The target is a DUF3168 domain-containing protein from Vagococcus.

Target sequence: MEQVNIKAVIVQLLGEFKTDGTLKQVKTDYPKSWNDFPTAIHRTSSKPYFVDADQKELQTQWHITIELYHNKSLTDIVKRISERFNDVRINLSDKDANTANLRRVILEAEFIVDNTLKIVYEK

Starting nanobody, numbered sequentially along the chain: QVQLQESGGGLVQPGGSLRLSCAASGTIWFLFYMGWYRQAPGKERELVASITSSGKPKYAESVEGRFTISRDNVKNTLYLQMNSLKPEDTAMYYCRDFIFSSWGQGTQVTVSS

Predicted complex (target, then binder):
């Protein structure tokens, strides 16, 4: 049974924003120096949520984090990214990264994927 | 990257019915939010109906009660059942995958006597 790959979805989605110029860089690790803005740093993780008697992972719990950094307002960028995720709640945290007037918004989501029905839901 | 292919359009009389299909293919692993749009000549593209991955629909006021959106996530297919068609429903109809901002090529629906 093929597992839905949410990491690949996030990579492709953020890649579209890089291609259209909304994001200057998309990374999975913090840069050693902050020269490119806006920058997105993303992380995904998963664990089994429901496994049947045959050891098939029928449901997977996913956690995603997208950190956005910019030296200007992030409001429009947050809106454009958040609008793509109508199926799940996106939690926002806005922490002052006040180093060279740097702004940071963290978008975080946790949800369950049913790998058979191809649906997304929350606990 | 997702590729979308609409079908099921055609010529139909007022009061008639059509069923549109949209097959999704390519590197699609999961379809979150999908919708049907339409564009009549000289007008802007407008949202007709949308549906979440779990099947919760929303409709434009002009089509509510007449159109039904549905999806088969296993087949990666989106449907639009159009009943009680009116001449103002004449347009090119497009499906859209919102997570990847993808559009199909469109299928023409023409309602005339």
């Amino acid at each position: 049974m093929e597992q839905v790959n949410i990491k690949a979805v996030i990579v492709q989605l953020l890649g579209e924003f890089k291609t259209d110029g909304t994001l200057k860089q998309v990374k999975t690790d913090y840069p050693k120096s902050w020269n490119d803005f806006p920058t997105a740093i993303h992380r995904t993780s998963s664990k089994p949520y429901f496994v049947d008697a045959d050891q098939k992972e029928l449901q997977t719990q996913w956690h995603i984090t997208i950190e956005l950094y910019h030296n200007k307002s992030l409001t429009d960028i947050v809106k454009r990214i958040s609008e793509r995720f109508n199926d799940v709640r996106i939690n926002l945290s806005d922490k002052d990264a006040n180093t060279a007037n740097l702004r940071r918004v963290i978008l975080e989501a946790e949800f369950i994927v049913d790998n058979t029905l191809k649906i997304v839901y929350e606990k | 990257q997702v590729q979308l292919q609409e079908s099921g359009g055609g010529l139909v009389q007022p009061g008639g019915s059509l069923r549109l299909s949209c097959a999704a293919s390519g590197t699609i692993w999961f379809l979150f939010y999908m919708g049907w749009y339409r564009q009549a000549p000289g007008k802007e593209r407008e949202l007709v109906a949308s549906i979440t991955s779990s099947g919760k629909p929303k409709y434009a006021e002009s089509v509510e009660g007449r159109f039904t959106i549905s999806r088969d996530n296993v087949k990666n297919t989106l449907y639009l059942q159009m009943n009680s068609l009116k001449p103002e429903d004449t347009a090119m109809y497009y499906c859209r995958d919102f997570i990847f901002s993808s559009w199909g090529q469109g299928t023409q629906v023409t309602v005339s006597s």

Every structure and outcome here is a computed prediction, and none is a measurement.

The first mutant changes F to E at position 30, in the nanobody's CDR1, and ranks lower than the start. Neither version settles into a reliable position on the target, so there are no contacts to explain why. F30 stays.

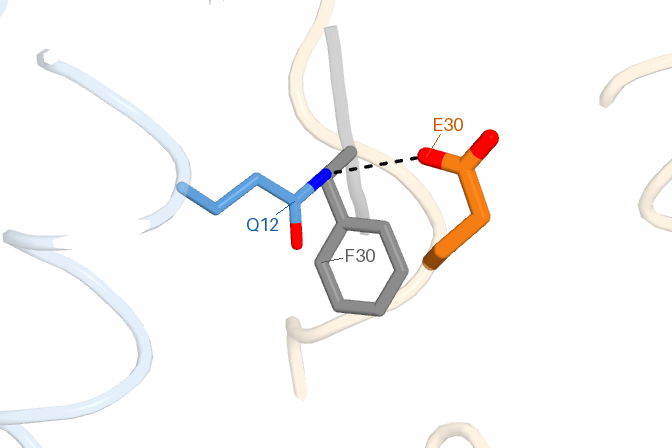
F to E at position 30 near target Q12, with the old binder laid onto the new pose; in close-ups the old side chain is gray, the new one orange and target residues blue. In every panel, a dashed line is a polar contact in that particular model; some don't hold up in repeat predictions, and the text doesn't count them.

Changing I to F at position 99, in CDR3, is predicted to be helpful. The model now places the nanobody with confidence. F99 rests against the target's V9, L13, R84 and F85, and its backbone forms a hydrogen bond with R84. A broad ring probably covers this largely greasy patch better than a branched isoleucine can. This mutant becomes the best design so far.

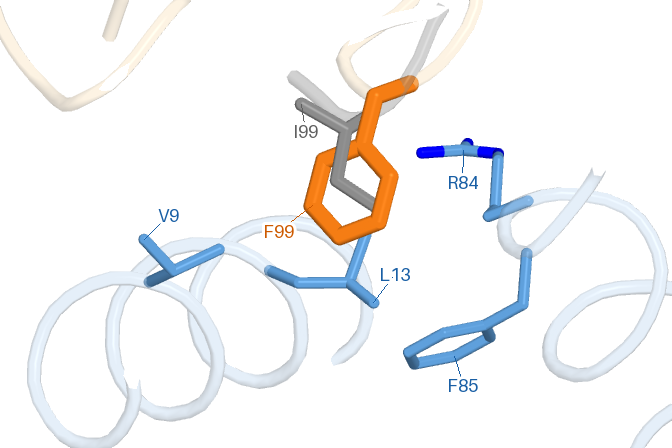
I to F at position 99, with target V9, L13, R84 and F85.

Next door, F to Q at position 100 is computed to be unfavorable. F100 lies along a target helix, against Q12, L13 and E16, and with glutamine the binding mode becomes uncertain. Although Q12 and E16 are polar at their tips, their carbon stems and L13 offer a nonpolar surface that likely suits a ring better than an amide. F100 is kept.

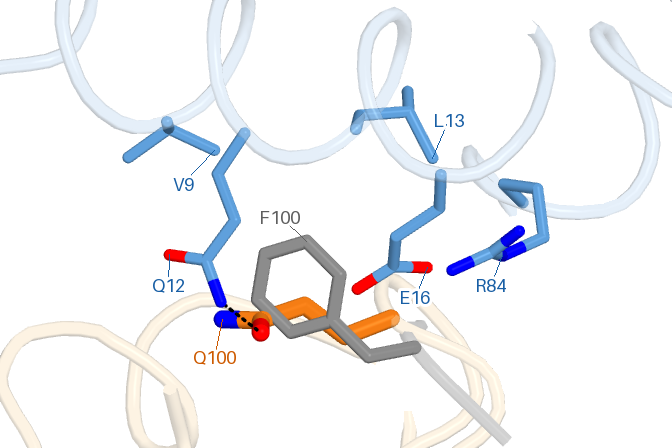
F to Q at position 100, with target V9, Q12, L13, E16 and R84.

Putting W in place of F at position 30 is predicted to be harmless, though no improvement. The larger ring keeps the contacts with target V4 and K118 and reaches I119 too, while the binder's S53 loses a hydrogen bond to target D87. Gain and loss may cancel, and the design continues with F30.

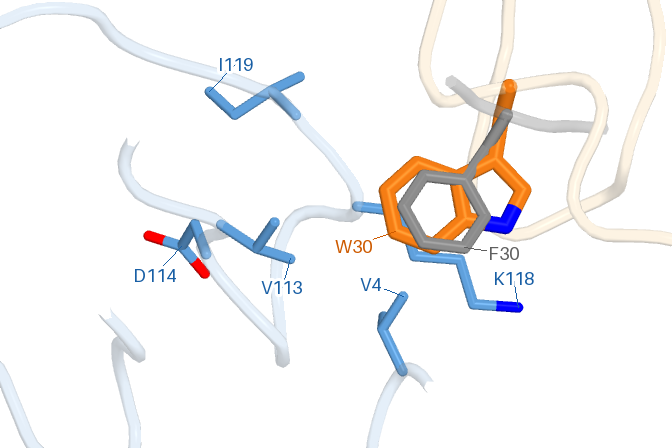
F to W at position 30, with target V4, V113, D114, K118 and I119.

With F to D at position 100, predicted affinity is lower. The ring's contacts with target Q12, L13 and E16 give way to an uncertain pose. Aspartate offers little nonpolar surface and would bring a negative charge near E16, either of which could hurt. The mutation is dropped.

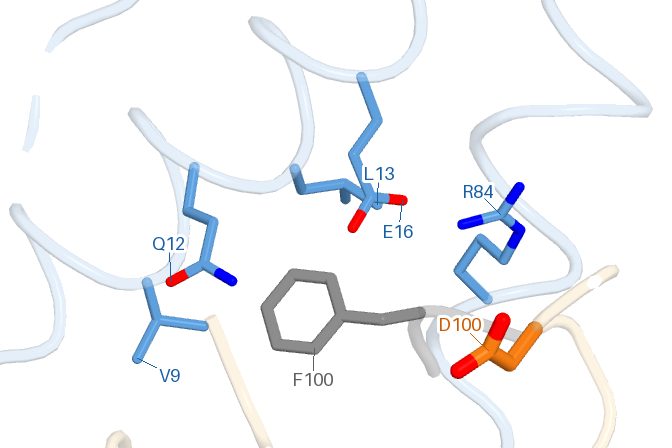
F to D at position 100, with the variant laid onto the earlier design's pose and target V9, Q12, L13, E16 and R84 drawn.

The next mutant pairs I to G at position 28, in CDR1, with S to N at position 53, in CDR2, and is expected to be a stronger binder. I28 sits against target V4 and V9, whereas glycine only grazes V9. S53 hydrogen-bonds to target D87, while N53 instead bonds to the backbone of K118 and V120 and leans on I119. The binder's W29 also picks up target K118.

An asparagine amide can both donate and accept hydrogen bonds, a good match for the exposed backbone of a strand. Glycine may also let CDR1 settle differently. The credit cannot be divided between the two mutations, and both carry forward.

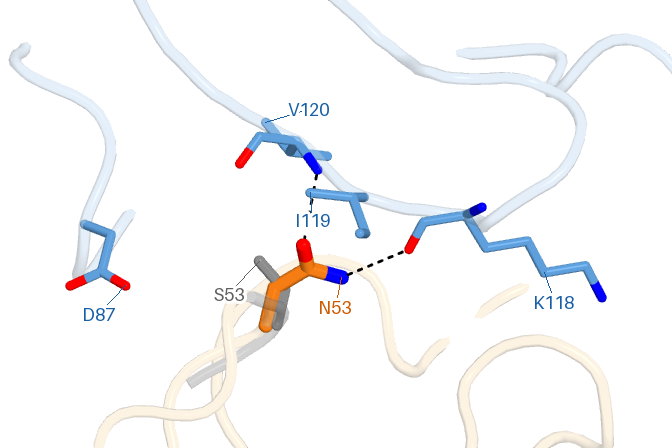
S to N at position 53, with target D87, K118, I119 and V120.

Swapping Y for K at position 33, in CDR1, is computed to be favorable. Both side chains touch target N86, and the binder's W29 loses its contact with K118, so the contacts do not explain the gain. Lysine's positive charge might suit the nearby D87, but no salt bridge appears. K33 joins the best design so far.

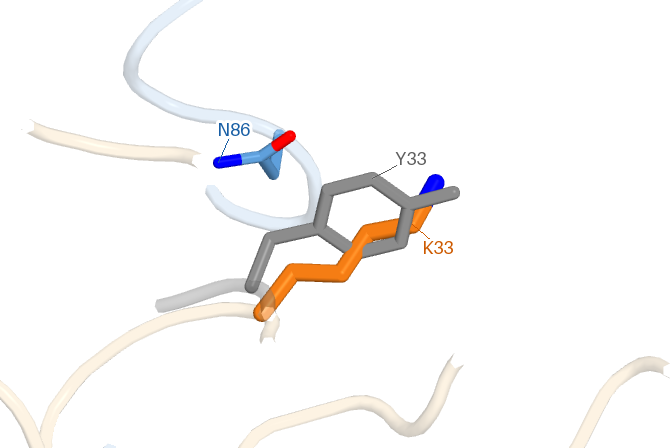
Y to K at position 33, with target N86.

The mutant with S to R at position 54, in CDR2, ranks higher. Serine has no lasting contact with the target, but the long arginine reaches the backbone of V120 and hydrogen-bonds to it. The binder's K33 and N53 also gain backbone hydrogen bonds to target D87. These additions seem to outweigh the loss of binder Q1's hydrogen bond to target Q12 and of F30's contact with V4. R54 is retained.

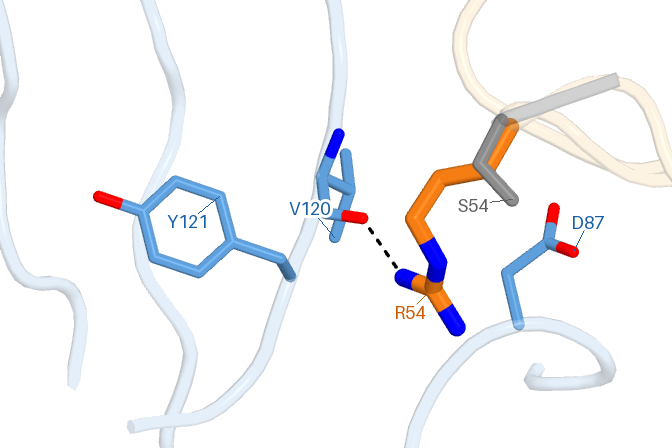
S to R at position 54, with target D87, V120 and Y121.

Y in place of F at position 100 is predicted to be harmful. In the best design so far, F100 touches target V9 as well as Q12, L13 and E16. Tyrosine holds the others but loses V9, while the binder's F30 regains V4. The added hydroxyl may shift the ring or be costly to bury, suggesting that being aromatic is not enough here. F100 remains.

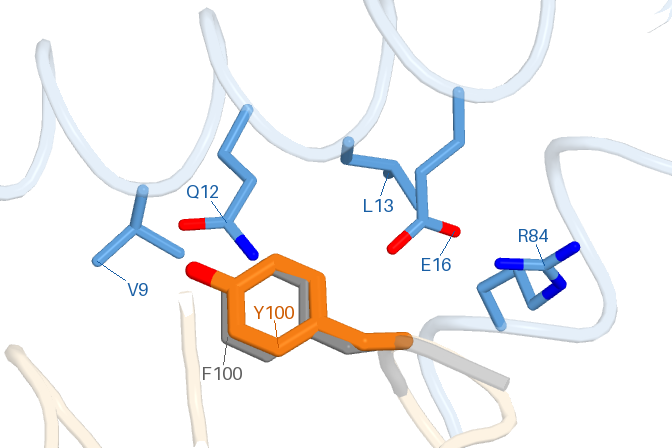
F to Y at position 100, with target V9, Q12, L13, E16 and R84.

Changing F to L at position 99 gives a lower predicted affinity. Leucine preserves the backbone hydrogen bond to target R84 and still meets L13 and R84, but it no longer reaches V9 or F85. Like the original isoleucine, it appears too small to span the patch, so F99 stays.

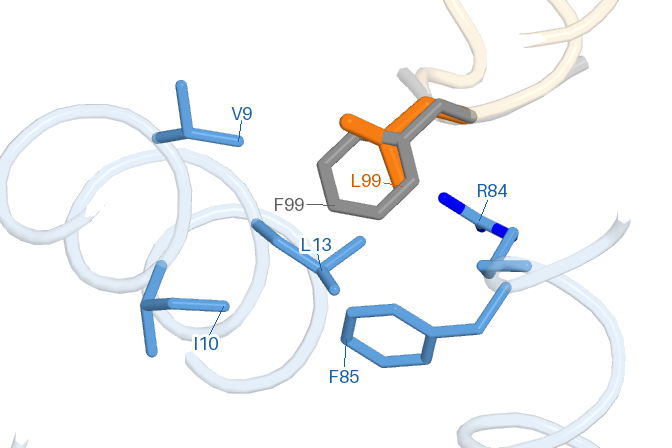
F to L at position 99, with target V9, I10, L13, R84 and F85.

The same mutation one residue along, F to L at position 100, is expected to make a weaker binder. Leucine touches target Q12, L13 and E16 but misses V9. Elsewhere, the binder's T52 moves against target D87, and K33 loses its backbone hydrogen bond to that residue. A greasy side chain alone does not seem to replace the flat ring, and the mutant is set aside.

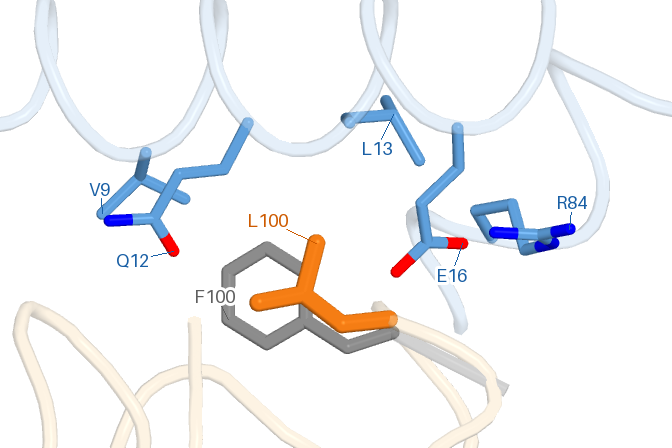
F to L at position 100, with target V9, Q12, L13, E16 and R84.

F to M at position 100 ranks lower. Methionine keeps target Q12 and L13 but lets go of both V9 and E16. Its slim, flexible chain probably covers less of the helix than phenylalanine does. The best design so far is unchanged.

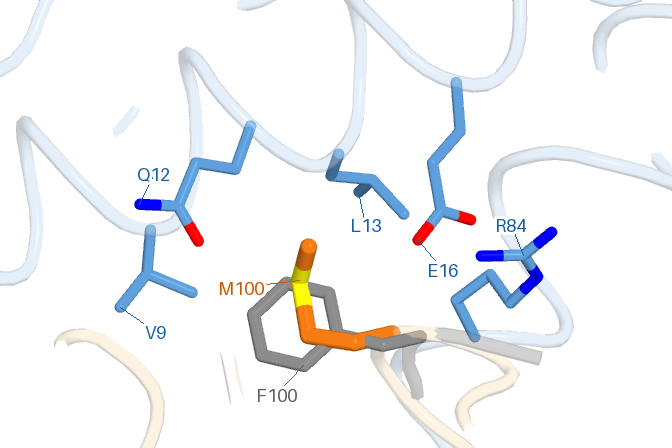
F to M at position 100, with target V9, Q12, L13, E16 and R84.

In CDR2, T to E at position 52 leaves predicted affinity about the same. Threonine only brushes target D87, and glutamate puts a negative charge close to that acidic residue. Repulsion might be expected, but a flexible side chain at the rim could let water soften it. With nothing gained, T52 is kept.

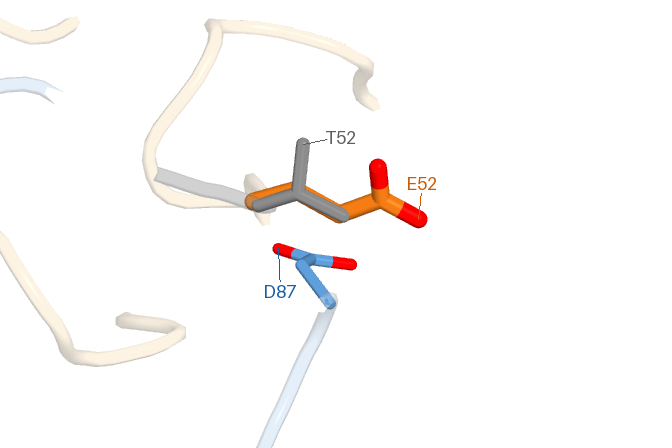
T to E at position 52, with target D87.

Combining F to Y at position 30 with F to N at position 100 is computed to be strongly unfavorable. Y30 rests against target V4 and K118, where F30 makes only glancing contact with K118, and the binder's T27 gains target A8 and V9. N100, however, keeps only E16, giving up V9, Q12 and L13. Given the other results at position 100, asparagine is the likelier cause, though this mutant cannot separate the two. Neither is adopted.

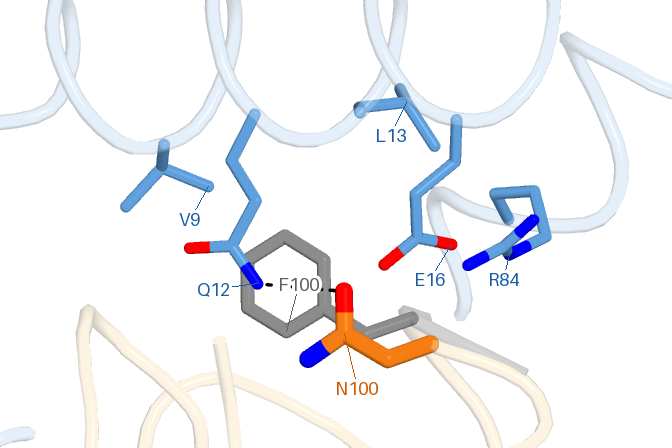
F to N at position 100, with target V9, Q12, L13, E16 and R84.

W to Y at position 29, in CDR1, together with F to L at position 98, in CDR3, is predicted to be neutral. W29 has no persistent target contact, and tyrosine only skims Q12. Position 98 stays at the fringe of target R84 and N86 with either side chain. Neither position seems to bear much load, and both mutations are left behind.

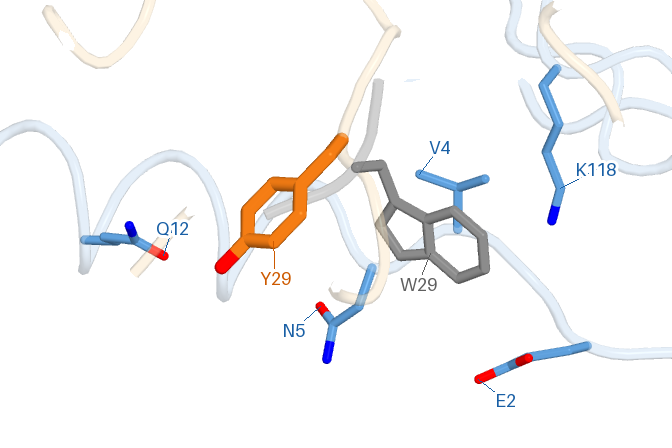
W to Y at position 29, with target E2, V4, N5, Q12 and K118.

Replacing W with G at position 29 is predicted to be helpful. Glycine itself hardly meets target K118, but the neighboring F30 gains target V4, V113 and I119. In exchange, the binder's L31 loses V4 and V120, and F100 loses V9. Removing an idle, bulky ring and freeing the backbone plausibly lets CDR1 rearrange and seat F30 in a hydrophobic patch. G29 is kept.

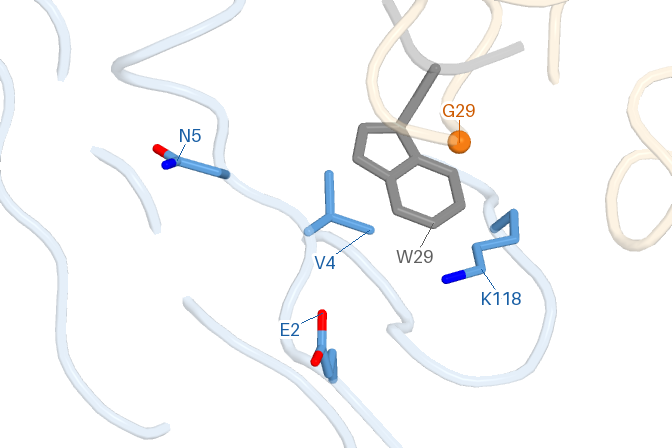
W to G at position 29, with target E2, V4, N5 and K118.

That mutant is the best design overall, ranking far higher than the start and with a confidently predicted interface. It carries G28, G29, K33, N53, R54 and F99.

Final sequence: QVQLQESGGGLVQPGGSLRLSCAASGTGGFLFKMGWYRQAPGKERELVASITNRGKPKYAESVEGRFTISRDNVKNTLYLQMNSLKPEDTAMYYCRDFFFSSWGQGTQVTVSS

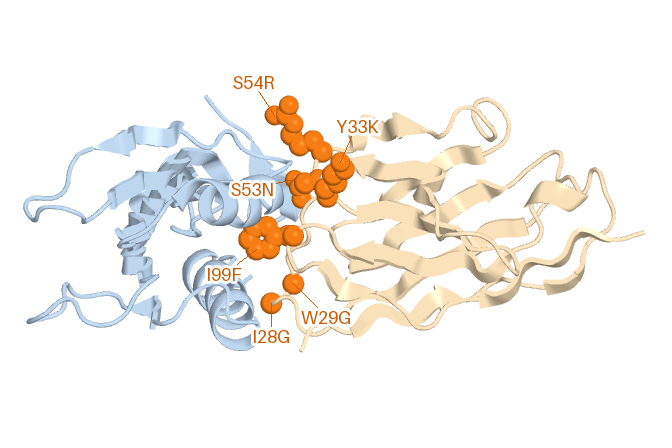
The whole final complex, with the target in pale blue, the binder in pale orange and the side chains that differ from the start as orange spheres.

For this target, the predictions favor phenylalanine rings on nonpolar surfaces, supported by hydrogen bonds that involve the backbone. In CDR3, F99 spans target V9, L13, R84 and F85, while F100 lies over Q12, L13 and E16. In CDR1, F30 nestles among target V4, I6, V113, K118, I119 and V120, apparently helped by a flexible glycine just before it. Tryptophan is tolerated at position 30 in an earlier design.

Around target D87 and the strand from K118 to Y121, the predictions favor polar side chains with enough reach. The binder's N53 hydrogen-bonds to the backbone of K118 and V120, and framework N73 to that of K118. R54 lies against V120 and Y121, F32 touches D87 and V120, and K33 sits by N86 with its backbone bonded to D87.

The predictions argue against smaller aliphatic side chains at position 99, glutamate at position 30 and a bulky tryptophan at position 29. Most consistently, they argue against replacing F100, where every alternative tried, whether polar, acidic, aliphatic or aromatic, gives a mutant that ranks lower.